# Mutations in a minibinder against a gammaproteobacterial recombinase

The target is a recombinase from Gammaproteobacteria.

Target sequence: MNKADKARFDALTDQGCIVCRLVLSVWTPPDIHHLRSGVGMGQRSGHERTIPLCHTHHQGQWGIHAMGTRAWEAHFGYSEERLLTITNALLRGEQCEA

Starting minibinder sequence: QSLEELFSELMEARKELIRVRKKRDYSSSLRKLINDTLFFIDEIKEEYKKFKKKGDGGASSKERRHLSNYIKALKAAFDRIMRLIRQQ

Here is the predicted structure of the unmutated complex.
Amino acid sequence: MNKADKARFDALTDQGCIVCRLVLSVWTPPDIHHLRSGVGMGQRSGHERTIPLCHTHHQGQWGIHAMGTRAWEAHFGYSEERLLTITNALLRGEQCEA
Amino acid sequence: QSLEELFSELMEARKELIRVRKKRDYSSSLRKLINDTLFFIDEIKEEYKKFKKKGDGGASSKERRHLSNYIKALKAAFDRIMRLIRQQ
């Protein structure tokens, strides 16, 4: 909505899917995923609590929406909160990437 | 290169990864990379099957581009694994 949110989403798109990046060291085109932890049913988190996930890991059969957050996190070995922390560190230019 | 050609090439890469995985013990990090890459290939295999089941239609051009880009990324991961294997 505001300029800061658009700048964030553009930067997340440039980062690529955080799962593909961390696990395979490859860039794949992402969607913007609003974290599901800490929010009520039918609601989503604010624009600052977003991570980049490709379709496969976001909405696809193996995505967080299809598997559910707990099963998805167990499967990939990363929590949403940890992925958010890493995503934000990469936006700040910190040494979190390989 | 068409999506169908890319997918065929990815399935050949999948077969090769399975073959090399059985052939010897690798470092834990390389073994994990092989397994994770195979898992992601199997994910896209199922997404491709769903895409083909939808049939033709203009509404799928963005999905076709997504699948093509994803398959190219997985092929790059495969090529990297093969290079790492040759270095051991």

Every structure and effect described here is a computed prediction, with no laboratory measurement behind it.

## Step 1: L33I and E43M

Together, L33I and E43M are predicted to diminish binding relative to the starting design. Both lie in the binder's second helix, where Leu33 grazes the target's Val23 and Leu24, and Glu43 hydrogen-bonds to target His57 while resting against Trp62. Methionine cannot replace that polar bond, a plausible cost, though isoleucine may also contribute. The variant has no reliably modelled placement and is dropped.

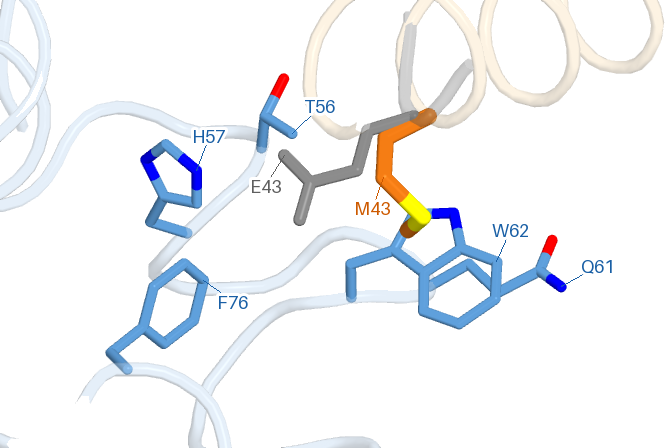
E43M laid onto the earlier design's pose near target His57 and Trp62, with the old side chain gray, the new one orange and target residues blue. Each close-up shows one of several predicted models, with close polar atoms joined by dashes; only those that persist from model to model count as bonds in the text.

## Step 2: H66L

H66L comes out behind the starting design in the prediction. His66, in the binder's third helix, lies against the target's His55. With leucine, the binder's position on the target becomes uncertain, so a purely hydrophobic side chain may be a poor partner for this polar ring. His66 stays.

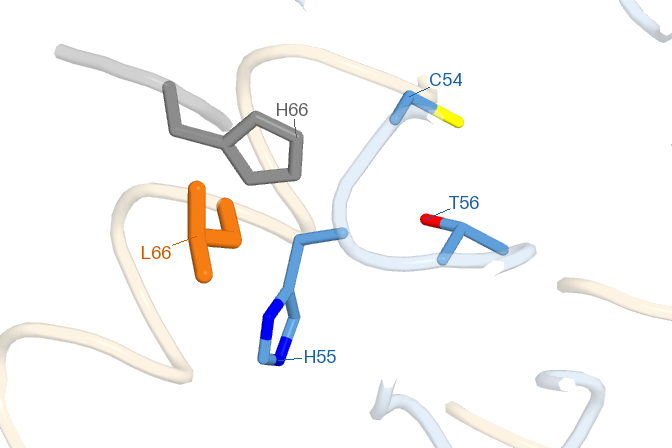
H66L beside target Cys54, His55 and Thr56.

## Step 3: H66N

The prediction puts H66N behind the starting design. Asparagine is polar but smaller than histidine, and may not reach target His55 as well. No dependable complex emerges to confirm this, but polarity alone appears insufficient, and the mutation is discarded.

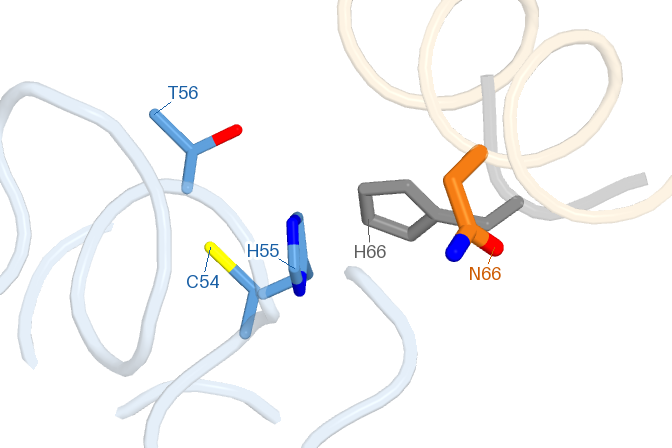
H66N beside target Cys54, His55 and Thr56.

## Step 4: Y70H

Y70H is predicted to boost binding over the starting design. Tyr70, in the binder's third helix, sits against the target's Cys20, Thr28, Cys54 and Thr56. Histidine gives up Cys20, keeps Thr28 and Cys54, and forms a hydrogen bond to Thr56. A smaller ring with polar nitrogens probably suits this threonine-lined patch better. This variant becomes the best design so far.

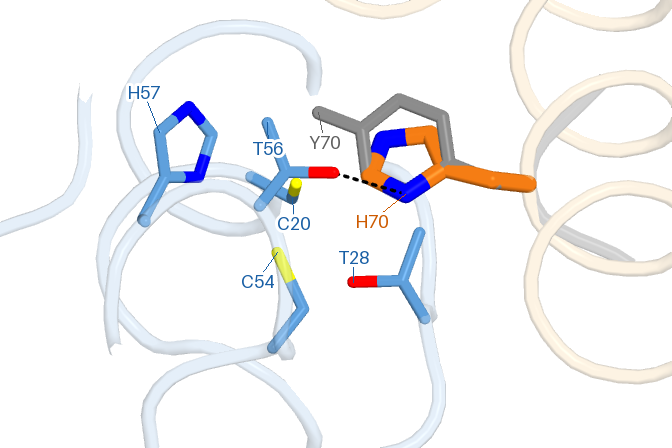
Y70H among target Cys20, Thr28, Cys54 and Thr56.

## Step 5: A73E

A73E is predicted to diminish binding sharply compared with the best design so far. Ala73, roughly a helical turn beyond binder His70, sets its methyl group against Val26 in a target loop. Glutamate would bring bulk and charge to this close nonpolar contact, which may explain why the variant finds no settled position. Alanine is retained.

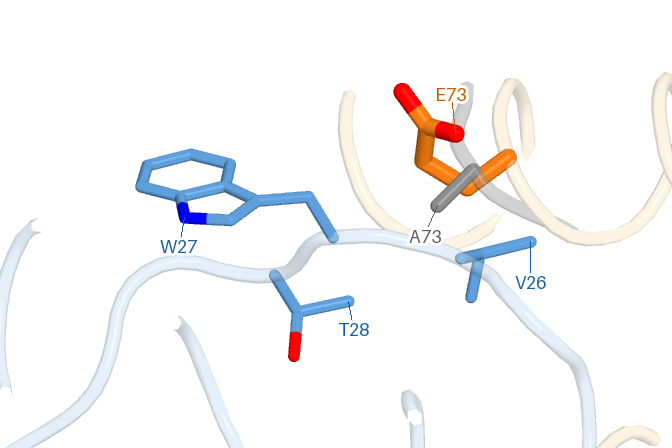
A73E next to target Val26, Trp27 and Thr28.

## Step 6: A77K and R80V

The pair A77K and R80V comes out far behind in the prediction. Further along the binder's third helix, Ala77 brushes target Val26, and Arg80 hydrogen-bonds to the backbone of target Leu24. Lysine could crowd the valine, while Val80 has no side-chain donor for the bond. The complex is too uncertain to show what happens, and neither mutation is kept.

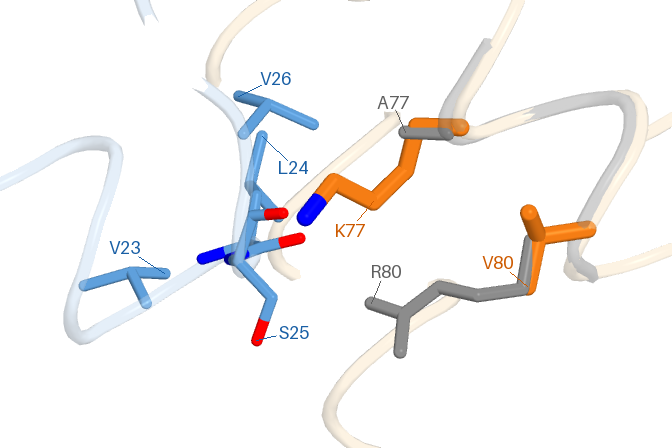
A77K and R80V laid onto the earlier design's pose near target Leu24 and Val26.

## Step 7: H66R

H66R is predicted to boost binding greatly. In the best design so far, binder His66 only skims the target's His55 and Thr56, whereas arginine settles against His55. Its long chain and flat, charged tip may cover that ring in a way that the shorter histidine, leucine and asparagine cannot. The design carrying Y70H and H66R is now the best so far.

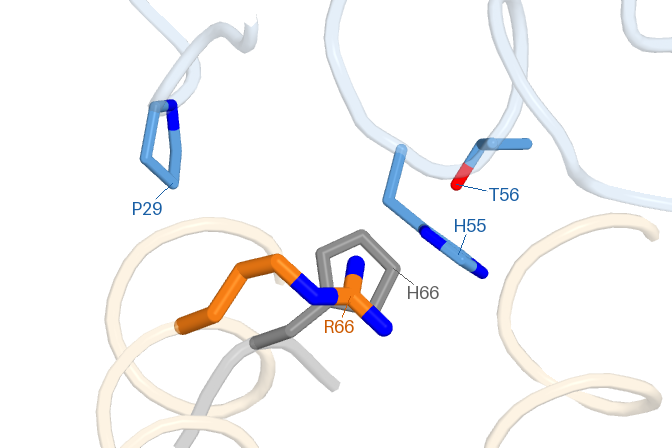
H66R near target Pro29, His55 and Thr56.

## Step 8: F39W and H70N

Combining F39W with H70N leaves the variant far behind in the prediction. Phe39, in the binder's second helix, lies against the target's Trp62 and His75, while binder His70 now rests on Thr28 and Cys54. Tryptophan may be too large for the first site, and asparagine removes the ring from the second. Either could explain the lack of a credible complex, and both are set aside.

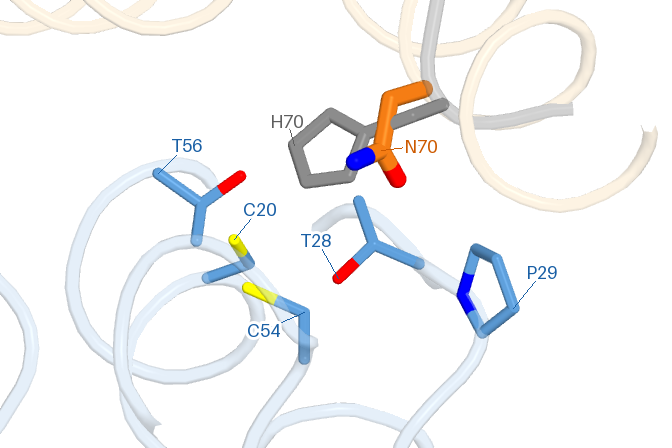
H70N laid onto the earlier design's pose near target Thr28, Cys54 and Thr56.

## Step 9: D36L and E46Y

D36L with E46Y is predicted to diminish binding. In the binder's second helix, Leu36 keeps the contact that Asp36 makes with target Val23. Tyr46 preserves the contact of Glu46 with target Trp62 and adds both a hydrogen bond and close contact with Gln61. However, binder Glu47 loses its hydrogen bond and contact with target Thr56. That loss may outweigh the local gains, though it cannot be assigned to either mutation. The pair is dropped.

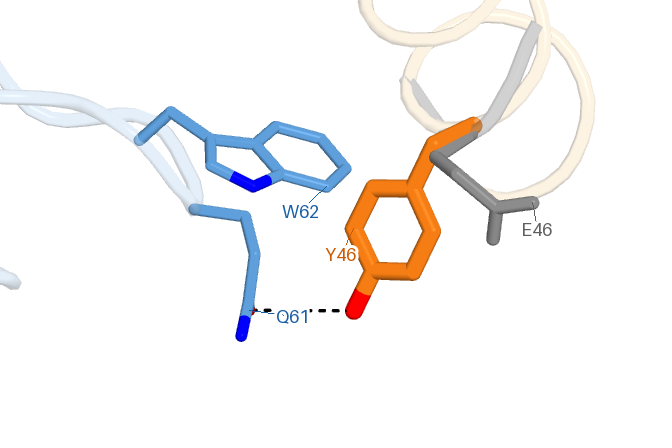
E46Y beside target Gln61 and Trp62.

## Step 10: L33F and R80L

The prediction places L33F with R80L far behind the best design so far. Phenylalanine adds a large ring where binder Leu33 lightly meets target Val23 and Leu24, and leucine at binder position 80 cannot make arginine's bond to the Leu24 backbone. Both changes thus affect the same end of a target helix. The variant cannot be placed reliably and is not carried forward.

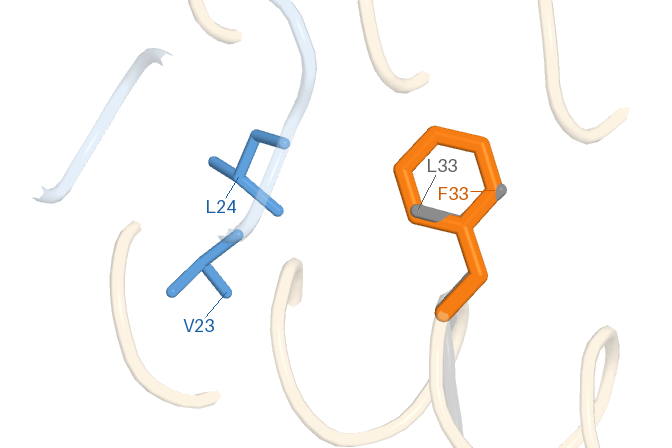
L33F near target Val23 and Leu24.

## Step 11: L33M and A77D

A steep drop in binding is predicted for L33M with A77D. Methionine keeps binder position 33 hydrophobic beside target Val23 and Leu24. Aspartate puts a charge where binder Ala77 just reaches target Leu24 and Val26, and it is less comfortable in a helix. That makes A77D the likelier cause on chemical grounds, but the pairing and an unresolved complex leave the question open. Neither is retained.

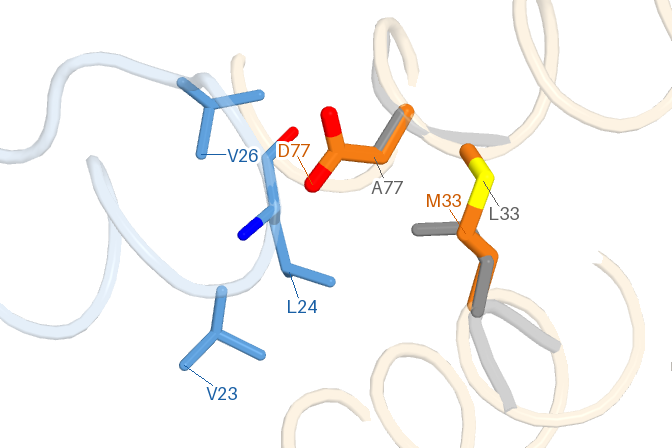
L33M and A77D laid onto the earlier design's pose near target Val23, Leu24 and Val26.

## Step 12: E46T and L74A

E46T and L74A together come out far behind in the prediction. Binder Glu46 lies along target Trp62, and Leu74, in the binder's third helix, has only a glancing contact with target Leu24. Both replacements are shorter. Threonine may fall short of the tryptophan, and alanine may leave a gap that loosens the binder's helices. With no trustworthy complex, these remain conjectures, and the pair is discarded.

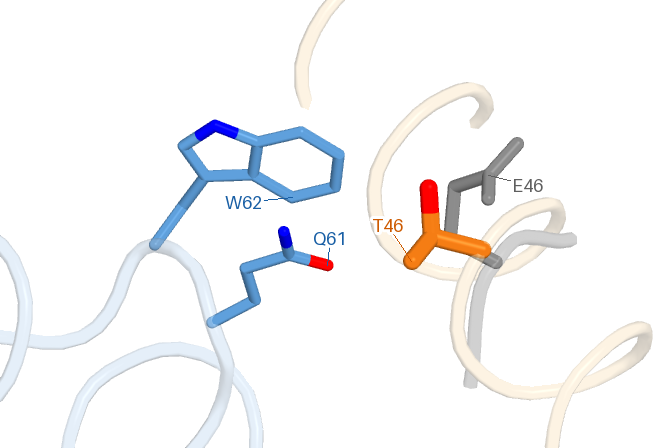
E46T beside target Gln61 and Trp62.

## Step 13: A73Y and R80K

A73Y with R80K is predicted to diminish binding severely, and is not kept. Tyrosine introduces a large ring where binder Ala73 meets target Val26. Lysine is a milder change that could still bond to the target's Leu24 backbone, as Arg80 does. The variant's placement is uncertain, but crowding at position 73 would fit both this result and that of A73E.

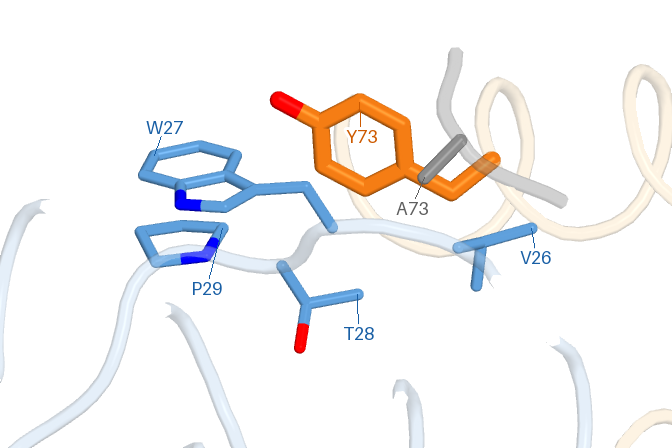
A73Y near target Val26, Trp27, Thr28 and Pro29.

## Step 14: D36A and N69L

D36A with N69L comes out ahead in the prediction. Binder Asp36 holds a charge against target Val23, whereas alanine only grazes Val23 and Leu24. In the binder's third helix, leucine takes over the contact of Asn69 with target Pro29. Both mutations remove polar groups from beside nonpolar target residues, which probably lowers the cost of shedding water, although their shares cannot be separated. Both join Y70H and H66R in the best design so far.

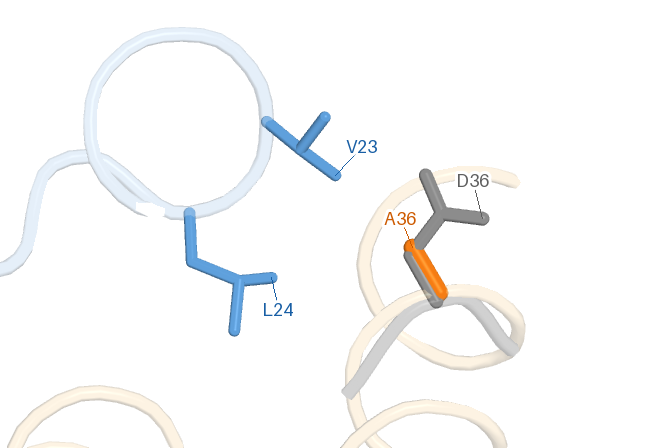
D36A next to target Val23 and Leu24.

## Step 15: F40I and I44L

Binding is predicted to diminish greatly with F40I and I44L. Phe40, in the binder's second helix, fills a largely hydrophobic pocket formed by the target's Val19, Cys20, Val23, Leu24, His57 and Phe76. Binder Ile44 merely brushes target Thr56. The smaller, branched isoleucine probably leaves the pocket underfilled, though I44L may contribute. No well-defined complex results, and both are dropped.

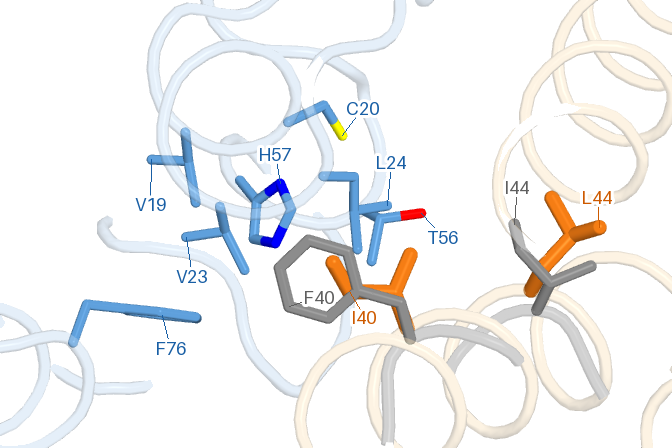
F40I and I44L near target Val19, Val23, Leu24, Thr56, His57 and Phe76.

## Step 16: S28A and I44E

S28A with I44E leaves predicted binding about the same. Position 28, in the binder's second helix, has no lasting target contact as serine or alanine. Glu44 turns the faint contact of Ile44 with target Thr56 into a hydrogen bond, but binder Glu47 loses its own bond to that residue. One glutamate seems simply to stand in for the other, and the pair is not adopted.

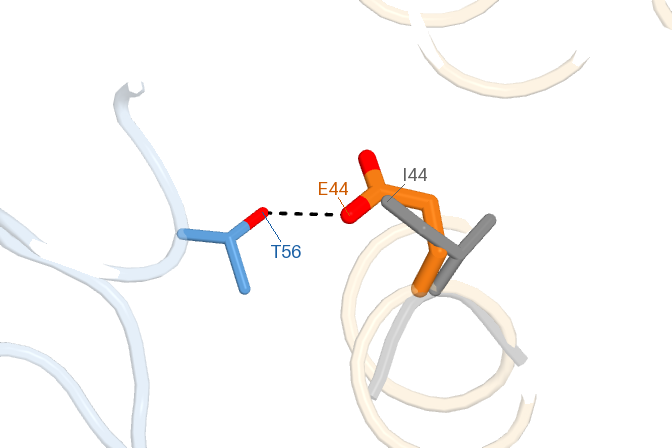
I44E beside target Thr56.

## Step 17: R80K

On its own, R80K comes out about level with the best design so far in the prediction. Lysine, also long and positively charged, preserves the binder's hydrogen bond to the backbone of target Leu24. This points to A73Y as the main liability in step 13, although the design has since changed at positions 36 and 69. Arg80 stays.

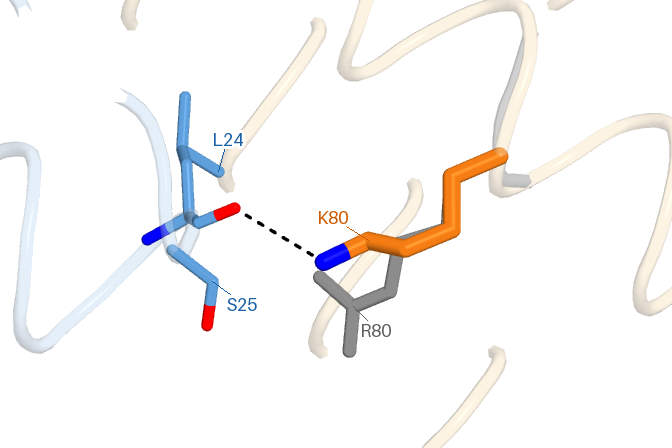
R80K near target Leu24 and Ser25.

## Step 18: F40W

F40W falls far behind in the prediction. Binder Phe40 is closely surrounded by the target's Val19, Cys20, Val23, Leu24, His57 and Phe76, and with tryptophan the binder no longer docks convincingly. Taken with the isoleucine variant, this suggests a pocket that needs the size and shape of a phenyl ring. Phenylalanine is retained.

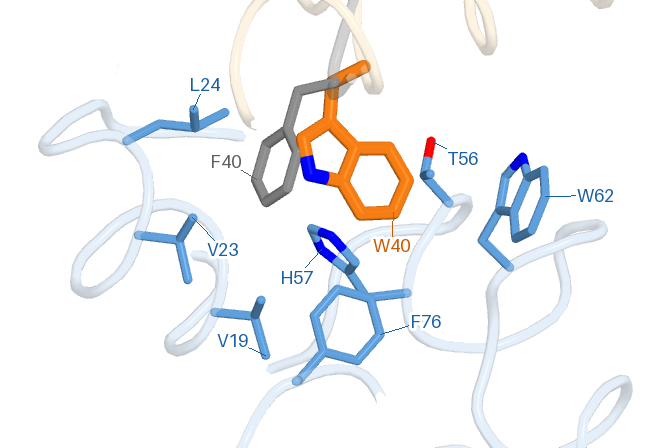
F40W among target Val19, Val23, Leu24, His57 and Phe76.

## Step 19: Y26F and R80K

Little change in binding is predicted for Y26F with R80K. Position 26 lies in a binder loop and makes no consistent target contact with either ring. Here Lys80 only skims target Leu24 and Ser25, without the backbone hydrogen bond of Arg80, so that bond may not be essential. Neither mutation is carried forward.

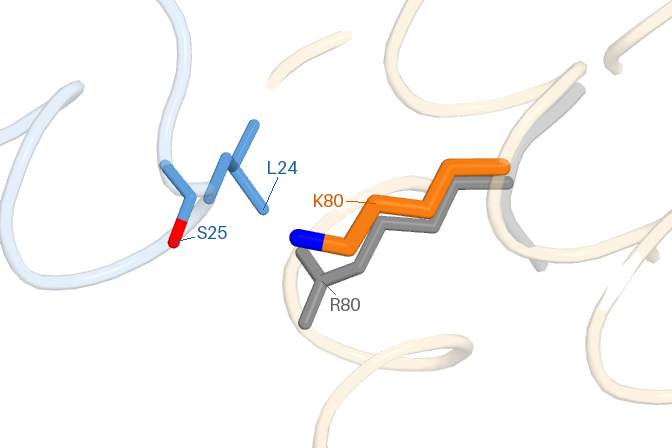
R80K beside target Leu24 and Ser25.

## The resulting design

The best design overall comes from step 14 and carries D36A, H66R, N69L and Y70H. It comes out far ahead of the starting design in the prediction, and its interface is modelled with confidence.

Final sequence: QSLEELFSELMEARKELIRVRKKRDYSSSLRKLINATLFFIDEIKEEYKKFKKKGDGGASSKERRRLSLHIKALKAAFDRIMRLIRQQ

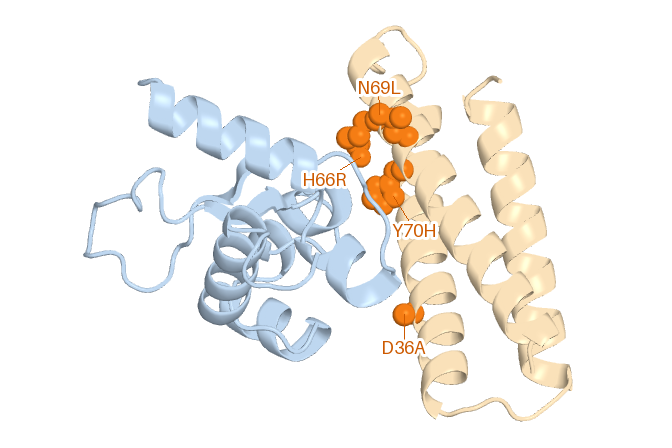
The whole final complex, with the target pale blue, the binder pale orange and the side chains that differ from the start as orange spheres.

## What the predictions favor against this target

The predictions favor an interface built on the binder's second and third helices. In the second, Phe40 fills the target's pocket around Val19, Val23, Leu24 and Phe76. Binder Phe39 meets target Trp62 and His75, and binder Leu33 rests on target Leu24. Binder Glu43 and Glu47 supply hydrogen bonds to target His57 and Thr56, respectively.

In the third helix, the clearest preferences are a long arginine at position 66 against target His55, and histidine over tyrosine at 70 against target Thr28 and Cys54. Position 73 favors a small alanine beside target Val26, and 80 accepts arginine or lysine near the target's Leu24 backbone. Leucine at 69, against target Pro29, and alanine at 36 are favored as a pair.

The predictions argue against tryptophan at binder position 40, leucine or asparagine at 66, and charge or bulk at 73. Evidence from paired mutations, which is less certain, also cautions against isoleucine at 40, charge at 77, nonpolar residues at 43 or 80, and replacing Leu33. New contacts offer no predicted gain in the variants where the binder gives up an existing bond to target Thr56.